# Fitting a helical minibinder to an Aspergillus BYS1 domain protein

A tyrosine on a β-strand, offering both an aromatic face and a hydrogen-bonding hydroxyl, marks this site on the BYS1 domain protein of Aspergillus. A 67-residue minibinder is modelled against it. All structures and binding outcomes here come from prediction, and none has been measured.

Target sequence: MRFLQTFLVAASIALYSPALAQELSGQGYIQVTSENGVEFLGCLTNSGQWDLSACAAVTARGGGQLVTQQGNYYTLTEALDITVTPDAGDAKYWSSTGYNSFGEPSNLEADGGVEHNGGGGPYWYAAAEPTEGAPVTLSAEESDGAQRVVLVWKSYY

Starting binder: QARLYMEVFDAAVLFQMLREGDFGIDPERLMERVRELLERLEKENDERSRKKYRELKAILEELERRQ

A model of the two together, with the target as the first chain:
């Protein structure tokens, strides 16, 4: 029983593959999508806001720090709003909690997610959707009527 | 169709980054991707896809001009 049960559990784990946190790497941008990952809704800007099209070029550094080409790191305010800092020491560490239907690292969390002090994700919230030229702030804190979104790592290299 | 539209969005983002000089994006590889996407968009035969085709075609023409 225990030998066979252990072997079956190991085989079951291998079949399901870890869907938990993956360290991000490469260069790309952060896409904002619907919760189910099939509708693209925009991307993160150089200021950490959700915009329809003004996407920041981002490099993933060791441990999951995400730095824009302008030299700013994605982090969270005390209110758990996504923002940027020029100080790597204040950066959050980002990781995916799974893959979307296109096989891309998805449902990004900061510092292990909302269950950790100062962390955020895998769901992110905005009071309204952005409109042309008017980006909005994303927060880890859900407010009444907020638009729920997820973040996807779109790597080029 | 959703995957196609996501890939079209990605191509537009890459073009934006190439224009801004933010990455070492290879314009020949981007052109190849854009040409493939244009062929797929032609097969969709709906107004949304025709609009995306026109937008992506303009990107291809700009890429070719820069060569």
């Amino acid at each position: 029983m225990r030998f066979l049960q252990t072997f079956l559990v190991a085989a079951s784990i291998a079949l399901y593959s870890p869907a938990l946190a993956q360290e991000l790497s490469g260069q790309g941008y952060i896409q904002v999508t619907s919760e189910n990952g099939v509708e693209f809704l925009g991307c993160l800007t150089n200021s950490g806001q959700w915009d329809l099209s003004a996407c920041a070029a981002v490099t993933a550094r060791g441990g999951g720090q995400l730095v824009t080409q302008q030299g700013n790191y994605y982090t969270l305010t005390e209110a758990l709003d996504i923002t940027v800092t020029p100080d790597a020491g204040d950066a959050k560490y980002w990781s995916s909690t799974g893959y979307n239907s296109f096989g891309e690292p998805s449902n990004l969390e900061a510092d292990g997610g909302v269950e950790h002090n100062g962390g955020g994700g895998p769901y992110w919230y905005a009071a309204a959707e952005p409109t042309e030229g008017a980006p909005v702030t994303l927060s880890a804190e859900e407010s009444d009527g907020a638009q729920r979104v997820v973040l996807v790592w779109k790597s080029y290299y | 169709q959703a995957r196609l539209y996501m890939e079209v969005f990605d191509a537009a983002v890459l073009f934006q980054m190439l224009r801004e000089g933010d990455f070492g994006i290879d314009p020949e590889r981007l052109m190849e991707r854009v040409r493939e996407l244009l062929e797929r968009l032609e097969k969709e035969n709906d107004e949304r896809s025709r609009k995306k085709y026109r937008e992506l075609k303009a990107i291809l023409e700009e890429l070719e001009r820069r060569q």

The binder lays its first helix across target Tyr29, running from target Phe102 at one end toward Ala57 and Tyr156 at the other, where a binder loop follows. Each design is made from, and compared with, the best so far, called the template. Replacements are always in the binder.

## Design 1: I25V

Binder Ile25, in the loop, only grazes target Tyr157. With valine there, the design scores level with the template, which is kept. Val25 does rest against Tyr157, but this peripheral contact seems to count for little.

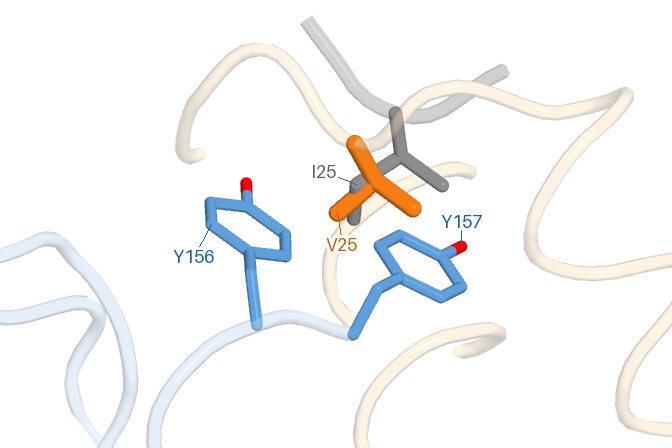
I25V beside Tyr156 and Tyr157, with the old side chain gray, the new one orange and target residues blue. In every panel, a dashed line is a polar contact in that particular model; only those that persist from model to model count as bonds in the text.

## Design 2: D10Q/D22G

Binder Asp10 hydrogen-bonds to target Tyr29 and forms a salt bridge with Lys154, though it lies near the like-charged Glu104. Loop residue Asp22 skims target Ala57 and Gln69.

The calculation strongly disfavors the pair, and the binder can no longer be placed reliably. Losing the well-connected carboxylate at position 10 is the likelier cause, although glycine could also loosen the loop.

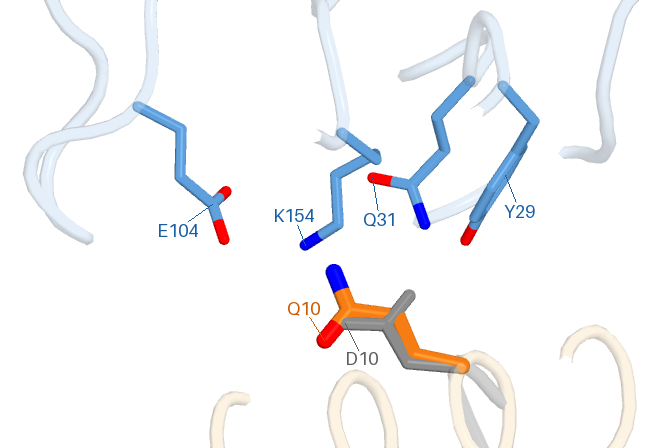
D10Q laid onto the template's pose, with target Tyr29, Gln31, Glu104 and Lys154.

## Design 3: R3M/D22L

Binder Arg3, near the start of the helix, leans on target Phe102, while Asp22 sits at the fringe of Ala57 and Gln69. This design scores far below the template and has no dependable binding mode. Arginine's charged, flat end suits an aromatic neighbor and may be missed, but either replacement could be responsible.

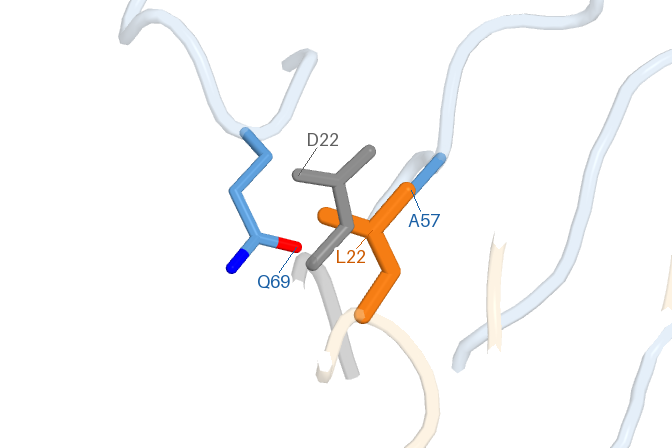
D22L laid onto the template's pose, near target Ala57 and Gln69.

## Design 4: M6N

Binder Met6 lies against target Gln31, Phe40 and Phe102. Asparagine is predicted to stabilize the complex greatly, and this design becomes the template.

Asn6 keeps the Phe102 contact and hydrogen-bonds to target Gln31, Lys154 and the backbone of Val38. Despite its aromatic walls, this recess holds polar groups, which a short amide can apparently satisfy where methionine cannot.

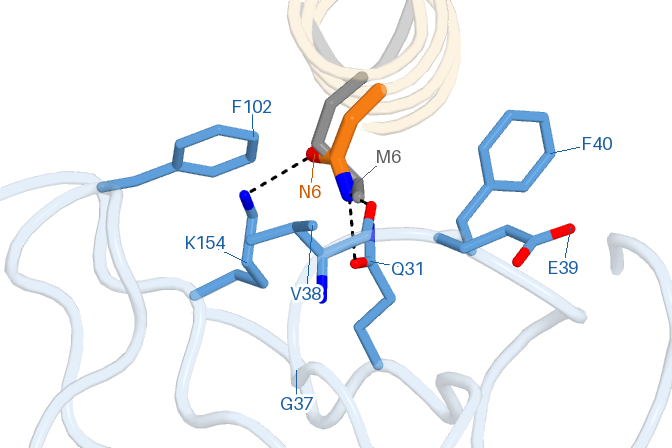
M6N among target Gln31, Val38, Phe40, Phe102 and Lys154.

## Design 5: V13G

Binder Val13 covers target Tyr29 and Cys55 from the middle of the helix. Glycine makes a much poorer predicted binder, with no trustworthy placement. It probably both uncovers a hydrophobic patch and weakens the helix.

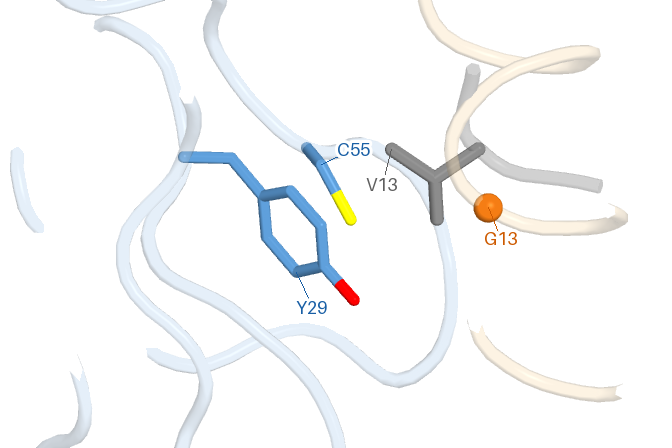
V13G opposite target Tyr29 and Cys55.

## Design 6: R3I/N6Q

Binder Arg3 now hydrogen-bonds to the backbone of target Ser101 as well as touching Phe102, and Asn6 engages Gln31, Val38 and Lys154. The double replacement is heavily disfavored by the calculation, leaving the binder's position uncertain. Isoleucine cannot make arginine's hydrogen bond, and glutamine may overshoot asparagine's partners; their effects cannot be separated.

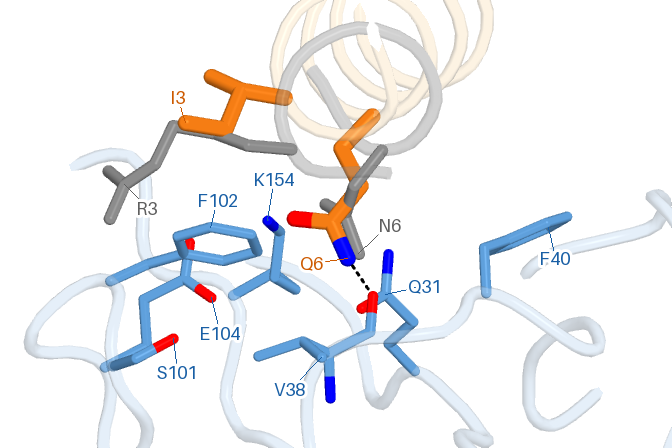
R3I/N6Q near target Gln31, Val38, Ser101, Phe102 and Lys154.

## Design 7: V13L/L14I

Binder Val13 sits on target Tyr29 and Cys55, and Leu14 on Tyr156. These conservative replacements are predicted to destabilize the complex.

Both new residues keep those partners, but the binder shifts. Its Asn6 trades hydrogen bonds to target Gln31 and Val38 for one to Glu104, and its Phe9 leaves Tyr29. New contacts, including binder Arg29 against target Tyr157, evidently do not compensate. The longer leucine may be nudging the helix out of place.

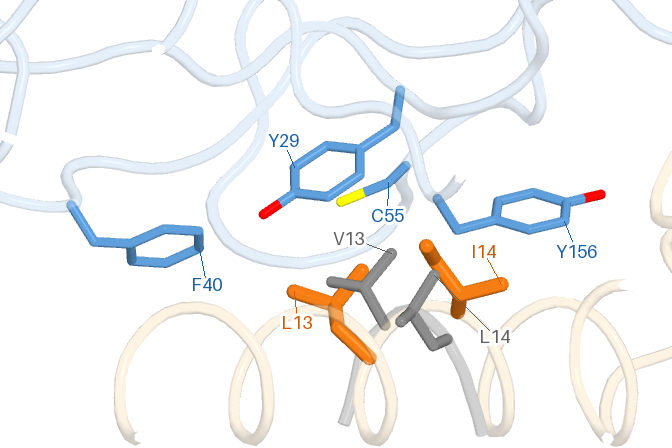
V13L/L14I with target Tyr29, Phe40, Cys55 and Tyr156.

## Design 8: E20W/F23R

Binder Glu20 has no lasting target contact, whereas Phe23 in the loop lies on target Ala57 and Gln69. The design scores below the template. Trp20 merely brushes target Cys55 and Gln69, and Arg23 finds no consistent partner, so useful packing seems to be lost with little in return.

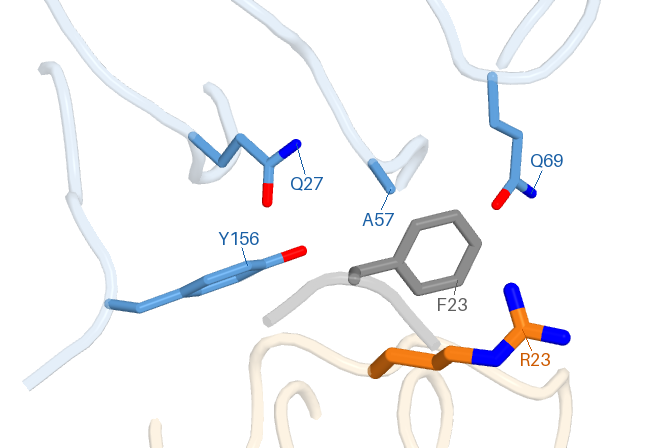
F23R near target Gln27, Ala57, Gln69 and Tyr156.

## Design 9: D22I/I25F

In the current template, binder Asp22 makes no regular contact and Ile25 touches target Tyr156. The calculation favors this pair, and both replacements are carried forward.

Ile22 settles onto target Ala57 and Gln69, and binder Phe23 picks up target Gln27. Phe25 only skirts Tyr156 and Tyr157. The contacts suggest that a nonpolar residue at 22 helps seat the loop, though this design does not isolate it.

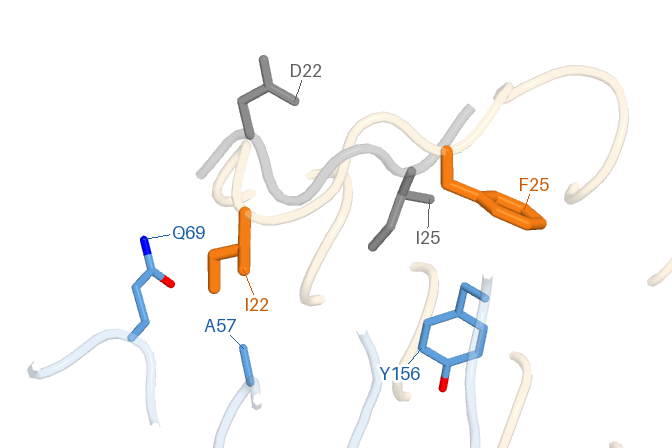
D22I/I25F with target Ala57, Gln69 and Tyr156.

## Design 10: L14Q/R33K

Binder Leu14 rests on target Tyr156, while Arg33, on the second helix, has no stable contact with the target. The result is a better predicted binder and the new template.

Gln14 stays on Tyr156, Lys33 remains unengaged, and binder Asp10 now also lies against Tyr156. These small differences do not clearly explain the gain.

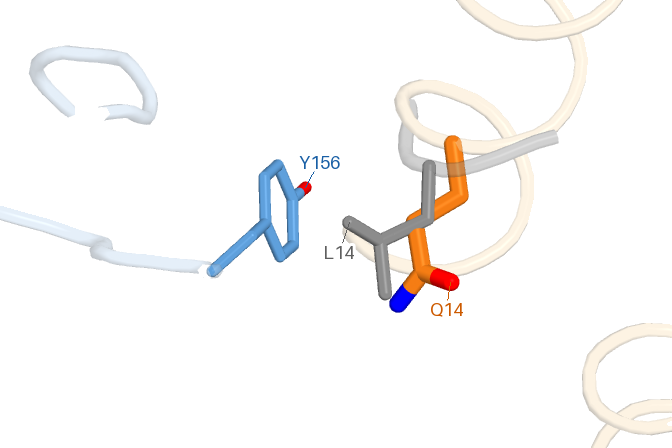
L14Q beside target Tyr156.

## Design 11: N6M

This returns methionine to binder position 6, where asparagine hydrogen-bonds to target Gln31, Lys154 and the Val38 backbone. The reversion scores below the template. Met6 touches Phe40 and Phe102 but forms none of those bonds, supporting the inference from design 4 that polar recognition matters here.

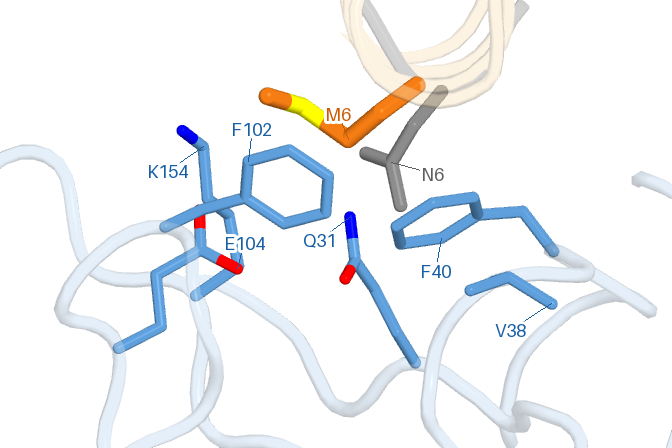
N6M among target Gln31, Val38, Phe40, Phe102 and Lys154.

## Design 12: I22N

Binder Ile22 covers target Ala57 and Gln69. Asparagine is disfavored by the calculation, and isoleucine stays.

Asn22 keeps both neighbors and even hydrogen-bonds to Gln69. Elsewhere, binder Met17 gains target Cys55, while Asp10 loses its packing against Tyr156. A hydrogen bond at this edge, probably competing with water, seems worth less than nonpolar coverage.

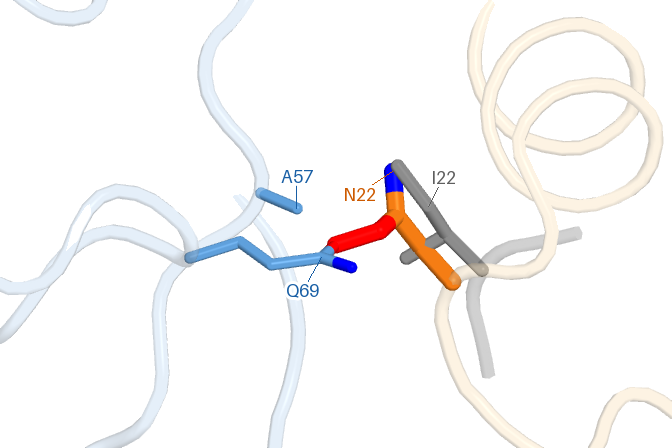
I22N against target Ala57 and Gln69.

## Design 13: F9I/D10V

Binder Phe9 spreads over target Tyr29, Gln31, Phe40, Gly42, Cys43 and Cys55. Next to it, Asp10 hydrogen-bonds to target Tyr29 and Tyr156.

The replacements are predicted to destabilize the complex severely, and no convincing arrangement emerges. Valine cannot accept the tyrosines' hydrogen bonds, isoleucine has less reach than phenylalanine, and adjacent β-branched residues may strain the helix. Any of these could contribute.

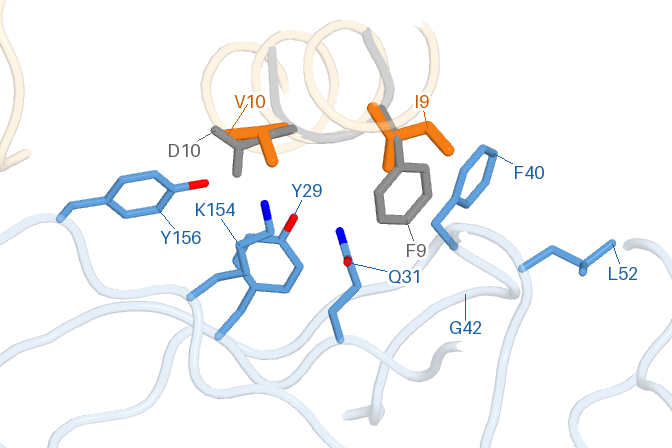
F9I/D10V laid onto the template's pose, with target Tyr29, Phe40, Lys154 and Tyr156.

## Design 14: A2G/V13P

Binder Ala2 makes glancing contact with target Val38, and Val13 sits on Tyr29 and Cys55. The design scores far below the template, with no reliable docking. Proline is the main suspect, since it would break backbone hydrogen bonding midway along the binding helix, though glycine may add fraying at the end.

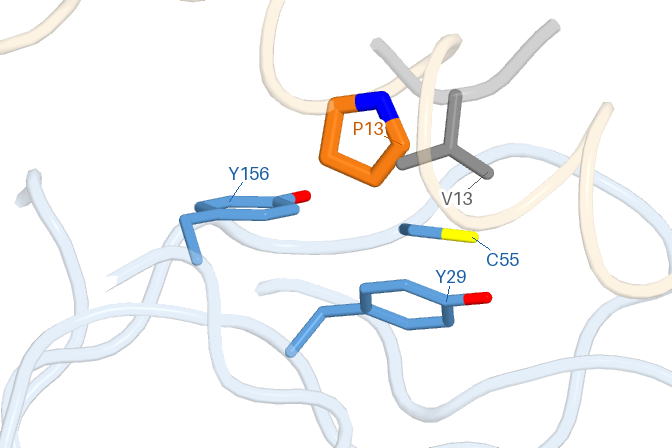
V13P facing target Tyr29, Cys55 and Tyr156.

## Design 15: Q14N/F23P

Binder Gln14 touches target Tyr156. Phe23 now nestles among target Gln27, Gly28, Ala57, Tyr156 and Tyr157, with a backbone hydrogen bond to the last. The calculation barely distinguishes this design from the template, which is retained.

Pro23 gives up most of that packing. However, Asn14 hydrogen-bonds to the Tyr157 backbone, and binder Asp10 exchanges Tyr156 for Tyr157 while pressing against Tyr29 and Lys154. Gains and losses plausibly cancel around the target's adaptable C-terminal tail.

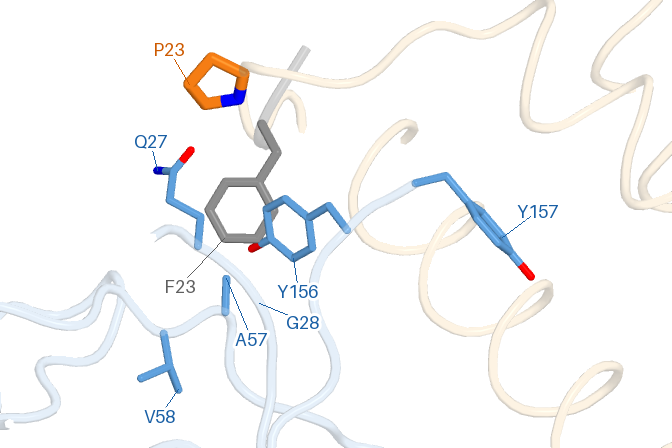
F23P near target Gln27, Gly28, Ala57, Tyr156 and Tyr157.

## Design 16: F9M/M17F

Binder Phe9 spans the surface around target Tyr29, Phe40 and Cys55, while Met17, two turns along, touches only Ala57. Swapping the two residue types gives a better predicted binder, and both replacements are kept.

Met9 retains only Phe40, but Phe17 reaches target Tyr29, Cys55, Ala56, Ala57 and Tyr156. Binder Gln16 gains a hydrogen bond to the Cys55 backbone, and Asp10 meets Lys154. Binder Asn6 loses its Lys154 bond but gains Phe40. The ring may be better used at 17, although neither replacement is tested alone.

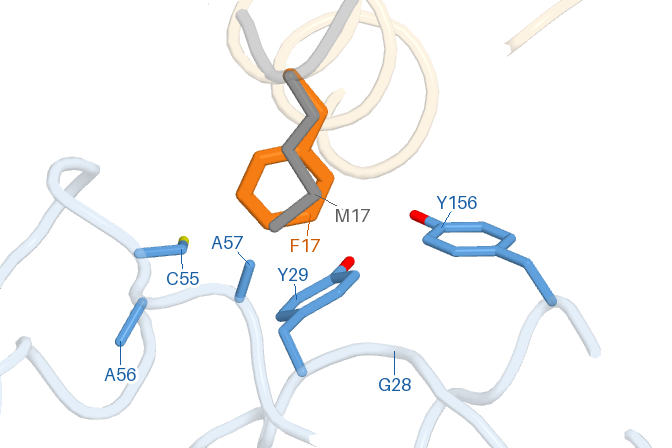
M17F among target Tyr29, Cys55, Ala56, Ala57 and Tyr156.

## What the target wants

Design 16 is the best overall. It carries M6N/F9M/L14Q/M17F/D22I/I25F/R33K, scores far above the start, and has a confidently predicted interface.

Final binder: QARLYNEVMDAAVQFQFLREGIFGFDPERLMEKVRELLERLEKENDERSRKKYRELKAILEELERRQ

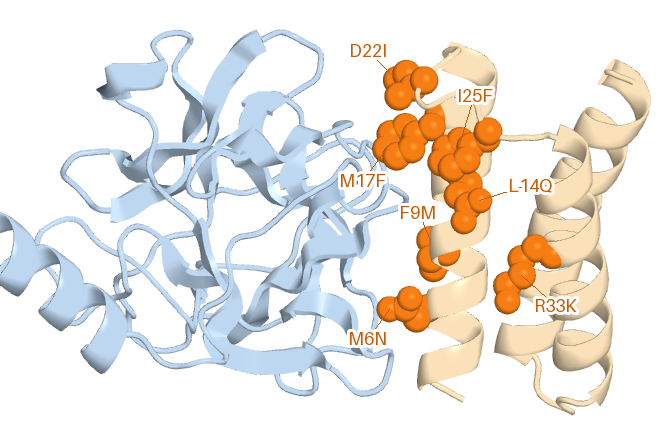
The final complex, with the target pale blue, the binder pale orange and side chains that differ from the start as orange spheres.

The predictions favor an intact helix with polar anchors near its beginning. The clearest is binder Asn6, bonding to target Gln31 and the Val38 backbone. Arg3, against target Ser101 and Phe102, and Asp10, between Tyr29 and Tyr156, also look worth keeping, though both were only replaced alongside other residues.

Further along, the calculation prefers nonpolar coverage: a compact valine at binder position 13 over target Tyr29 and Cys55, phenylalanine at 17 paired with methionine at 9, and isoleucine at 22 on target Ala57 and Gln69. Binder Phe23 packs broadly but can be traded away when contacts elsewhere change, and positions 14 and 25 appear fairly tolerant.

The predictions argue against methionine at 6, glycine at 13 and asparagine at 22. With less certainty, they also warn against proline or extra bulk at 13, and against giving up the charged side chains at 3 and 10.